Designing a minibinder for a Thorarchaeota TrmB domain protein

The surface this binder covers is made largely of helices and loops, where methionine, leucine and proline side chains lie among charged ones. It belongs to a transcription regulator TrmB N-terminal domain-containing protein from Candidatus Thorarchaeota.

Target sequence: MREVSELQYEEVLEIIGLDKTRKEMLVLGALLKVQKEPTEFIDFETLREQLAIDEGSRKGKDSLIYRSLSWLEKEGFLRIDKSGHKHGYNSSIAIIDKALEKMVNKAIKSLEKNLQDINSDITFLSEMNVDIMASSVVDLAAGKEKIEKTVFAQGWENILKLFDNKLYKDLKEGDVVRVKLEWLSGIDYLEPRRTIQYEELLQNGVEIRALDHNRGEKKLRPGMKKMLVNMRDTGSKVGYRILPREDSTYQFIGRNTEGIVLIVSESPLSATWLPRSSNSELVDNAIDSFDRDYKLGIDLLDYEG

Starting minibinder: DDYFDLTPEARALLFELVFFARNFGANSEEYKEAKKDVENSPDIPDKLRKAYLEFGEEAAKKKSE

Backbone model:
Amino acid sequence: MREVSELQYEEVLEIIGLDKTRKEMLVLGALLKVQKEPTEFIDFETLREQLAIDEGSRKGKDSLIYRSLSWLEKEGFLRIDKSGHKHGYNSSIAIIDKALEKMVNKAIKSLEKNLQDINSDITFLSEMNVDIMASSVVDLAAGKEKIEKTVFAQGWENILKLFDNKLYKDLKEGDVVRVKLEWLSGIDYLEPRRTIQYEELLQNGVEIRALDHNRGEKKLRPGMKKMLVNMRDTGSKVGYRILPREDSTYQFIGRNTEGIVLIVSESPLSATWLPRSSNSELVDNAIDSFDRDYKLGIDLLDYEG
Amino acid sequence: DDYFDLTPEARALLFELVFFARNFGANSEEYKEAKKDVENSPDIPDKLRKAYLEFGEEAAKKKSE
């Protein structure tokens, strides 16, 4: 008969992703073996010696042990005292208890998100009009253009994916991105990975037209003009204009005339992709209104603020 | 993601840092001033500050090479 409590804990640890054979678990075990007190900090050499005993070999690389310690600290399984030139390492049942609680809660939240996604899919399928779906299949067989659907996104990560998948994917020379700004001013391309992506779009000949809200008496940041000059001097097709009057509350990013991502709420942050095929009147009106306002907008280089 | 919780002013500082690092290089006054602004801003959490300064330093070195 297996030791039920010991085997239960190992099985639970494996379920939450903590395999007992992981280097991190061996390092933590060695640390706990050499600590005489819960508050004692252990140096690296002492820990390495215990690991060599536990593994029956001194073949372990210091870099792997250091990476394991870094991971353990990041996940909250140990503390590092960095106050001296030699680091000290410490763990305890109380520290491990909090780390496991955090890890279990993170796993629960992940499962709850997956359940929400599944429920959304079930709702979508339950409300699907099979006649429209059948008509779409016939249209595809006849070579007719597929009707594109709206896509809703909530939260930063999902909205960034929406931008990537609907706005920026496969853009090429001659394409136009319209950016109607209020709170989005600069944030999409300020994130380092996004900055590289936007610079590549501009270098490939994509035109960006940005229309910022009326700033009133607010001062222009010193660097904004320099950045625009640099982009234009390197051949980028970029326009940034400031609306001379009070603006509507709508914020959107448009891909050519194909559709827009409309910001529908700022708290909670929510956006929807509206392809032109789903609501041509709204998309066309947004683009036309943008183009009229952009024509009247004050070029950033001429703006006195 | 903590980035989008920043004020517009803080995001602008991070954008300028990355832009000037990548396009003007390590020896430019624009990068040096943007770096100083990011280092001194009270509105940028330490985790993000460190990450963007490291990214910017790497990008600025590549540009200057």

The binder has 65 residues, so any higher residue number below belongs to the target. At the start, binder helix 1 makes most of the contacts. Its Phe15, Phe19 and Phe20 gather around the target's Met227, while Glu16 and Arg22 form salt bridges with Arg221 and Glu199, respectively.

All structures and binding outcomes here are computer predictions, not measurements. Each design is built on, and compared with, the current lead, meaning the best design so far.

1. In what direction, if any, would P8D, A12Q and Y52H move binding? Result: Upward, in the prediction. In helix 1, Pro8 has no steady contact, whereas Asp8 forms a salt bridge with Arg215. Ala12 only grazes Arg221, but the longer Gln12 lies against Leu220, Arg221 and Met224 and hydrogen bonds to the Arg221 backbone. In helix 3, His52 keeps the tyrosine's contact with Pro192 and trades Glu191 for a hydrogen bond to the Tyr189 backbone. The new polar pairings plausibly help, though the binder also shifts and no single substitution can take the credit. This design becomes the current lead.

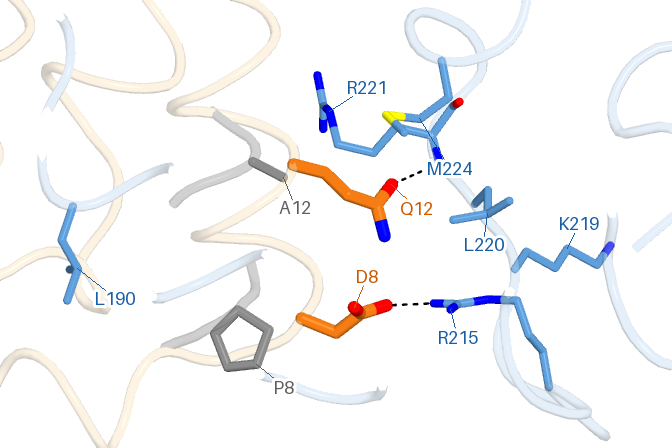
A12Q and P8D, with old side chains in gray, new ones in orange, and target residues including Arg215, Arg221 and Met224 in blue. Throughout, dashed lines are the polar contacts of just the one model drawn; the discussion ignores those that don't recur across predictions.

2. On a budget reserved for improved binders, does the design with D1E, Q12R and L48F qualify? Result: It doesn't; predicted binding drops sharply. In the lead, the terminal Asp1 brushes Trp156, Gln12 bonds to the Arg221 backbone, and Leu48 in helix 3 rests on Leu190. The variant cannot be placed reliably, so its contacts are unknown. One likely problem is that Arg12 brings a positive charge toward the target's Arg215 and Arg221.

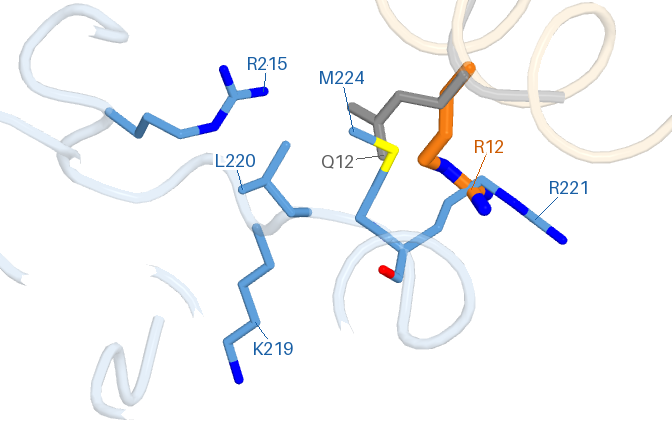
Q12R laid onto the earlier pose, beside target Arg215, Arg221 and Met224.

3. Is the design with E9I, R11E and F20R predicted to bind more strongly? Result: No, it appears to bind far more weakly. All three sites are in helix 1. Ile9 cannot make Glu9's salt bridge to Arg221, Glu11 reverses a charge lying against Gly186 and Tyr189, and Arg20 replaces a ring that covers Gly223, Lys226 and Met227. Losing an ion pair and a hydrophobic contact could both hurt, but there is no dependable pose to show what happens.

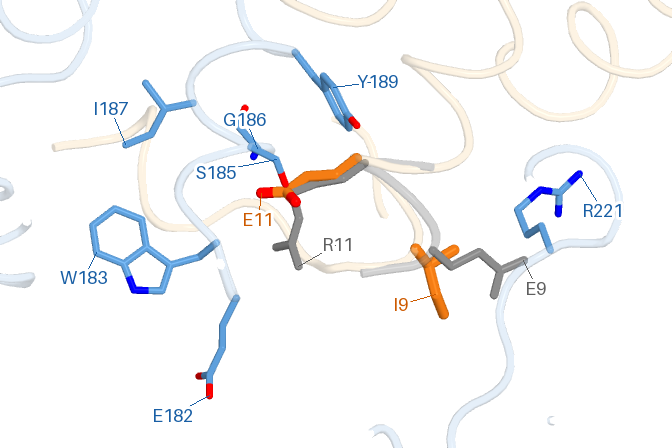
R11E and E9I laid onto the earlier pose, with target Gly186, Tyr189 and Arg221.

4. Say we put L6F, F19L and F20N into the binder: gain, loss, or no real change? Result: A large predicted loss. Leu6, in the opening loop, has no steady partner, but Phe19 contacts Met227, Asn230 and Met231, with Phe20 alongside on Met227. Aromatic rings fit well against methionine, so a smaller leucine and a polar asparagine may leave this patch poorly covered. That remains an inference, since the variant finds no convincing position on the target.

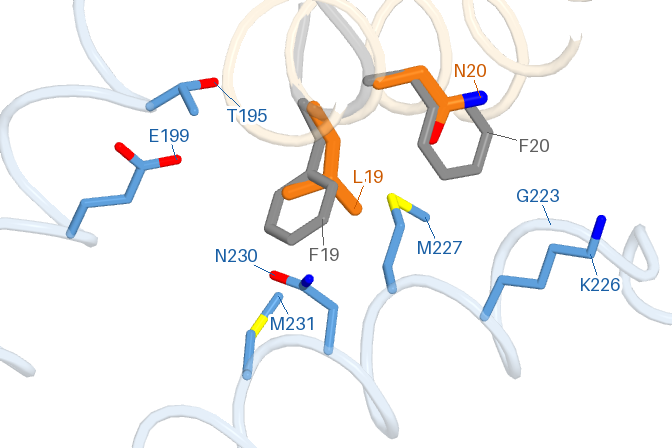
F19L and F20N laid onto the earlier pose, near target Lys226, Met227, Asn230 and Met231.

5. If we make D1E, Q12E and L48F, do we lose affinity? Result: No, predicted affinity is about the same. Glu1 grazes Trp156 as Asp1 does, and Phe48 adds Trp156 to the Leu190 contact. Glu12 gives up glutamine's backbone hydrogen bond and gains a salt bridge to Arg215, though it also approaches the like-charged Asp212. This design differs from design 2 only at position 12, which ties that large drop to having arginine there in place of glutamate. The lead is unchanged.

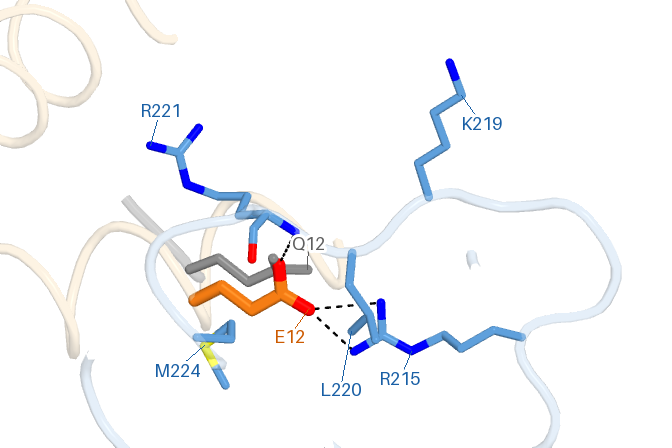
Q12E among target Arg215, Leu220, Arg221 and Met224.

6. Which way, if at all, would F4L, D8W and V18H move binding? Result: Upward, as modelled. In the opening loop, Phe4 hardly reaches Trp156, while Leu4 settles against Leu184. Trp8 gives up the aspartate's salt bridge to Arg215, but lies against Lys218, Tyr240 and Leu300 and hydrogen bonds to the Lys219 backbone. In helix 1, His18 keeps valine's contact with Thr195 and adds Ile196. Gln12 also gains a bond to the Lys219 backbone. Broader packing may outweigh the lost ion pair, and all three substitutions carry forward in the new lead.

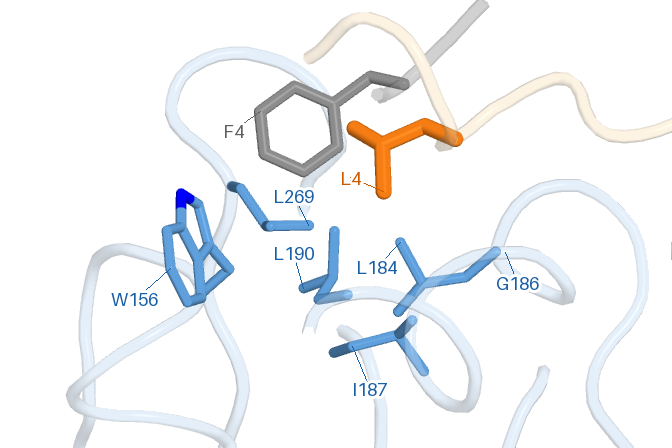
F4L with target Trp156, Leu184 and Leu190.

7. If only stronger binders are worth making, does the design with W8D, R11K and A51E qualify? Result: It doesn't; computed binding goes down steeply. Asp8 regains the Arg215 salt bridge at the cost of tryptophan's packing and backbone bond. Lys11 keeps arginine's contact with Ser185 but swaps Tyr189 for Leu184. In helix 3, Glu51 pairs with Arg193, where Ala51 sits on Pro192. The binder shifts, and Leu6 and Leu14 also leave Tyr189. The added salt bridges seem a poor exchange for this much packing.

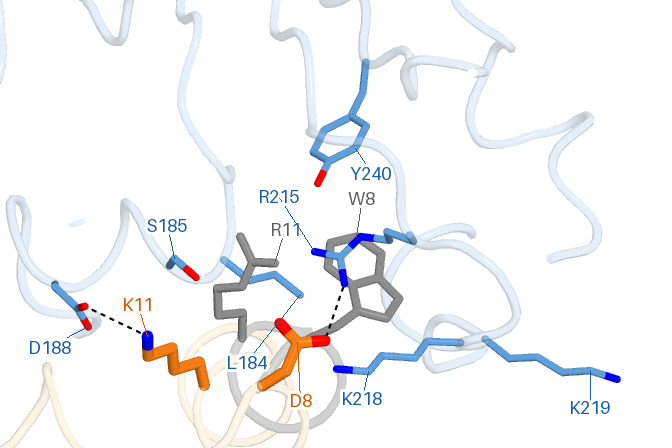
W8D and R11K with target Leu184, Ser185, Arg215, Lys218 and Tyr240.

8. Are F19M, R22N and N23Y predicted to strengthen binding? Result: No, it appears much weaker. At this end of helix 1, Met19 keeps Met227 and touches Thr195 but loses phenylalanine's contacts with Asn230 and Met231. The short, neutral Asn22 lacks arginine's salt bridge to Glu199 and hydrogen bond to Gln203. Tyr23 drops asparagine's bond to Glu199 and moves onto Met227, Asn230 and Met231. Releasing Glu199 may contribute to the altered pose, in which Trp8 loses Tyr240 and its backbone bond.

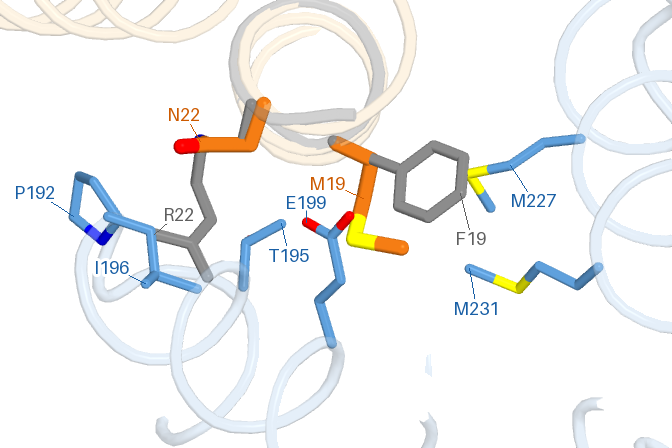
F19M and R22N, with the old binder laid onto the new pose, near target Thr195, Glu199, Met227 and Met231.

9. Suppose we introduce Q12R, E16L and F19M: gain, loss, or no real change? Result: Loss, and a large one in the prediction. In the lead, Gln12 bonds to the backbone of Lys219 and Arg221, while Glu16 pairs with Arg221 and bonds to the Met224 backbone. A leucine side chain can do neither of Glu16's jobs, Arg12 again adds positive charge to a basic region, and Met19 removes a ring from the methionine patch. No trustworthy pose emerges, and any of these could contribute.

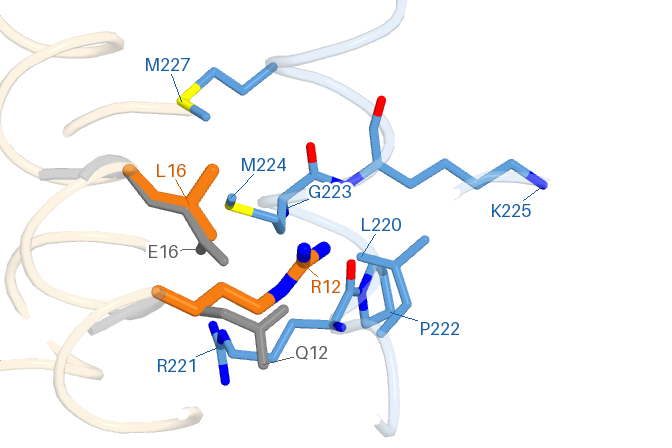
E16L and Q12R laid onto the earlier pose, beside target Arg221, Gly223 and Met224.

10. If we make L14P, F15P and E16D, do we lose affinity? Result: Yes, predicted affinity falls a long way. Leu14 normally rests on Tyr189, and Phe15 spans Tyr189, Thr195, Met224 and Met227. Proline lacks the backbone NH that a helix needs, so two in a row probably disrupt helix 1. Asp16 keeps glutamate's charge but has less reach toward Arg221. The variant's placement is too uncertain to check these ideas.

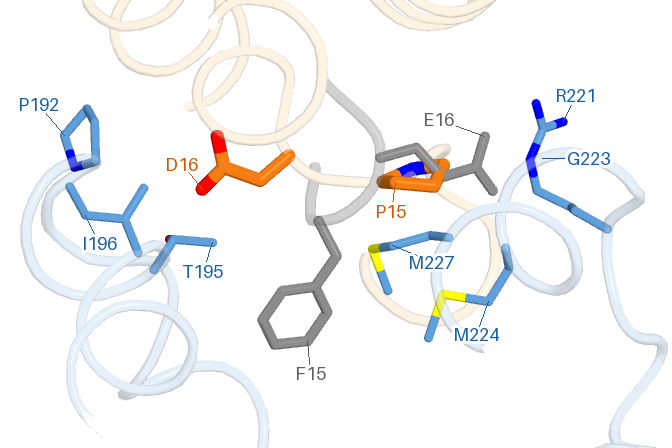
E16D and F15P laid onto the earlier pose, with target Thr195, Arg221, Met224 and Met227.

11. In what direction, if any, would W8P, L13Q and F55L take binding? Result: Downward, by a wide predicted margin. Proline cannot supply Trp8's broad ring or its bond to Lys219. Gln13 puts a polar group where leucine lies along Arg221, and Leu55 shrinks a helix 3 side chain that covers Pro192, Arg193 and Ile196. Weaker packing on both helices is a reasonable guess, although the bound arrangement is unresolved.

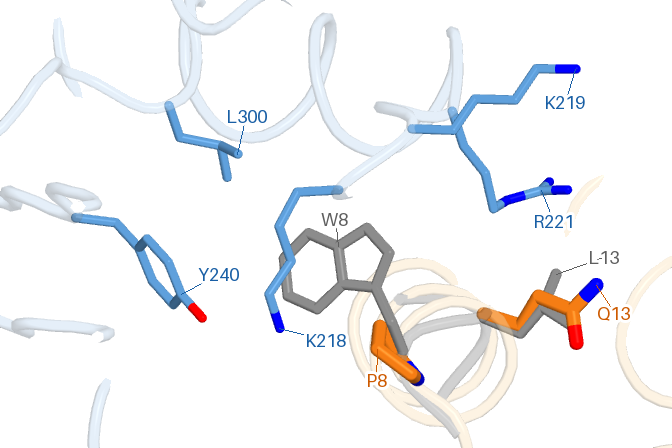
W8P and L13Q laid onto the earlier pose, near target Lys218, Arg221, Tyr240 and Leu300.

12. With funds only for improved binding, does the design with Q12W, F15V and H52W qualify? Result: It doesn't; expected binding is far lower. Trp12 touches Leu190, Arg221, Met224 and Met227 but makes neither of glutamine's backbone bonds. Val15 leaves Phe15's central site for Leu190 and Glu191, and Trp52 keeps Pro192 but loses histidine's bond to Tyr189. The binder moves, and Trp8 loses its bond to Lys219. Extra bulk apparently cannot replace these more specific fits.

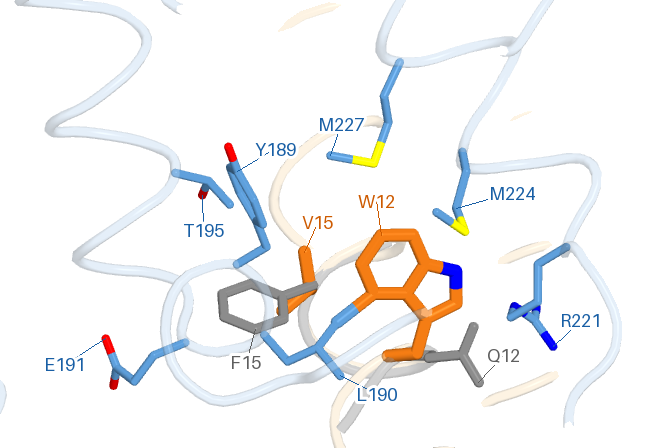
Q12W and F15V, with the old binder laid onto the new pose, among target Tyr189, Leu190, Arg221 and Met227.

13. Is the design with L6A, D37L and L48M predicted to bind more strongly? Result: No, it appears comparable. Ala6 still touches Tyr189 as leucine does, and Met48 rests on that ring, which Leu48 only skims. In helix 2, Leu37 loses the aspartate's salt bridge to Arg221. That bridge may be dispensable because the binder's Glu9 and Glu16 also pair with Arg221, or it may be offset by a new one between Arg11 and Asp188. The lead stands.

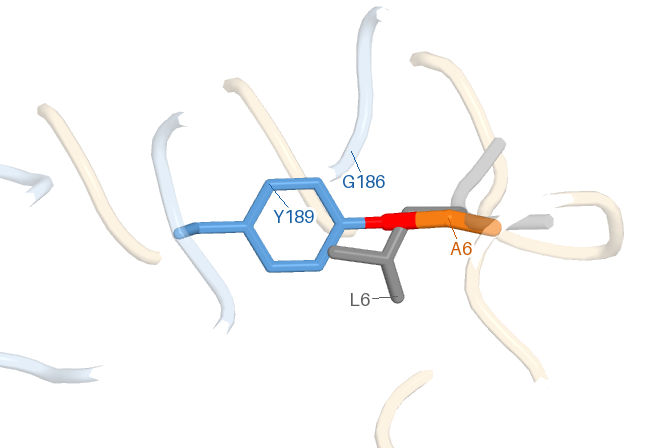
L6A beside target Gly186 and Tyr189.

14. Say we engineer in L6E, F55H and E65D: gain, loss, or no real change? Result: No real change is predicted. Glu6 loses leucine's contact with Tyr189, and His55 keeps Pro192 but not phenylalanine's contacts with Arg193 and Ile196. The binder's last residue has no steady partner in either form. As the pose shifts, Trp8 loses Tyr240 and its backbone bond, while Thr7 and Arg11 pick up Ile187. The contacts do not clearly explain why these losses cost so little. None of the substitutions is kept.

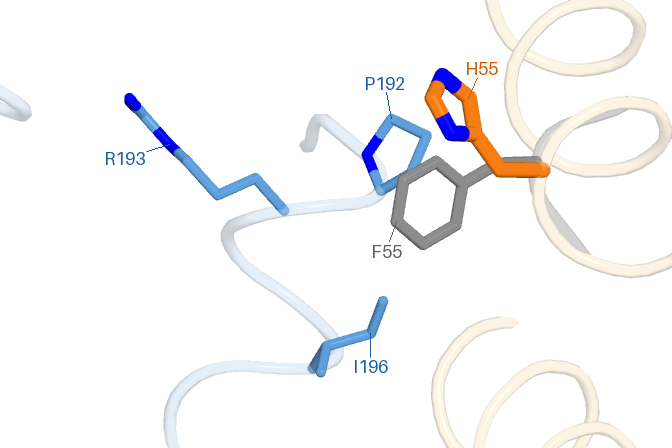
F55H with target Pro192, Arg193 and Ile196.

The best overall is design 6, which is predicted to bind far better than the start and has a confidently modelled interface. It differs from the starting sequence by F4L, P8W, A12Q, V18H and Y52H.

Final sequence: DDYLDLTWEARQLLFELHFFARNFGANSEEYKEAKKDVENSPDIPDKLRKAHLEFGEEAAKKKSE

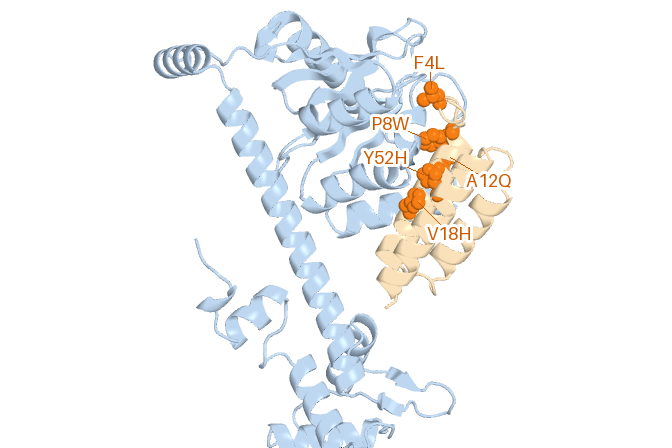
The whole final complex, with the target in pale blue, the binder in pale orange, and side chains that differ from the start as orange spheres.

So what does this target want? The predictions favor an intact helix 1 carrying most of the interface, although grouped substitutions leave each position's share uncertain. They favor a large aromatic at binder position 8, against the target's Lys218, Tyr240 and Leu300, and glutamine at 12 to bond with the backbone of the Lys219 to Arg221 loop, with glutamate also tolerated. Acidic side chains at 9 and 16 suit Arg221. Phenylalanines at 15, 19 and 20 suit the patch around Met227, and Arg22 and Asn23 suit Glu199. In support, Leu4 meets Leu184, His18 meets Thr195 and Ile196, and His52 bonds to the Tyr189 backbone.

Binder positions 1, 6, 37, 48 and 65 each accept a change with little predicted effect, and position 55 accepts histidine for phenylalanine. The clearest single thing to avoid is arginine at 12. The predictions also disfavor designs that put prolines in the middle of helix 1, strip its aromatic rings, or trade its packing for extra salt bridges.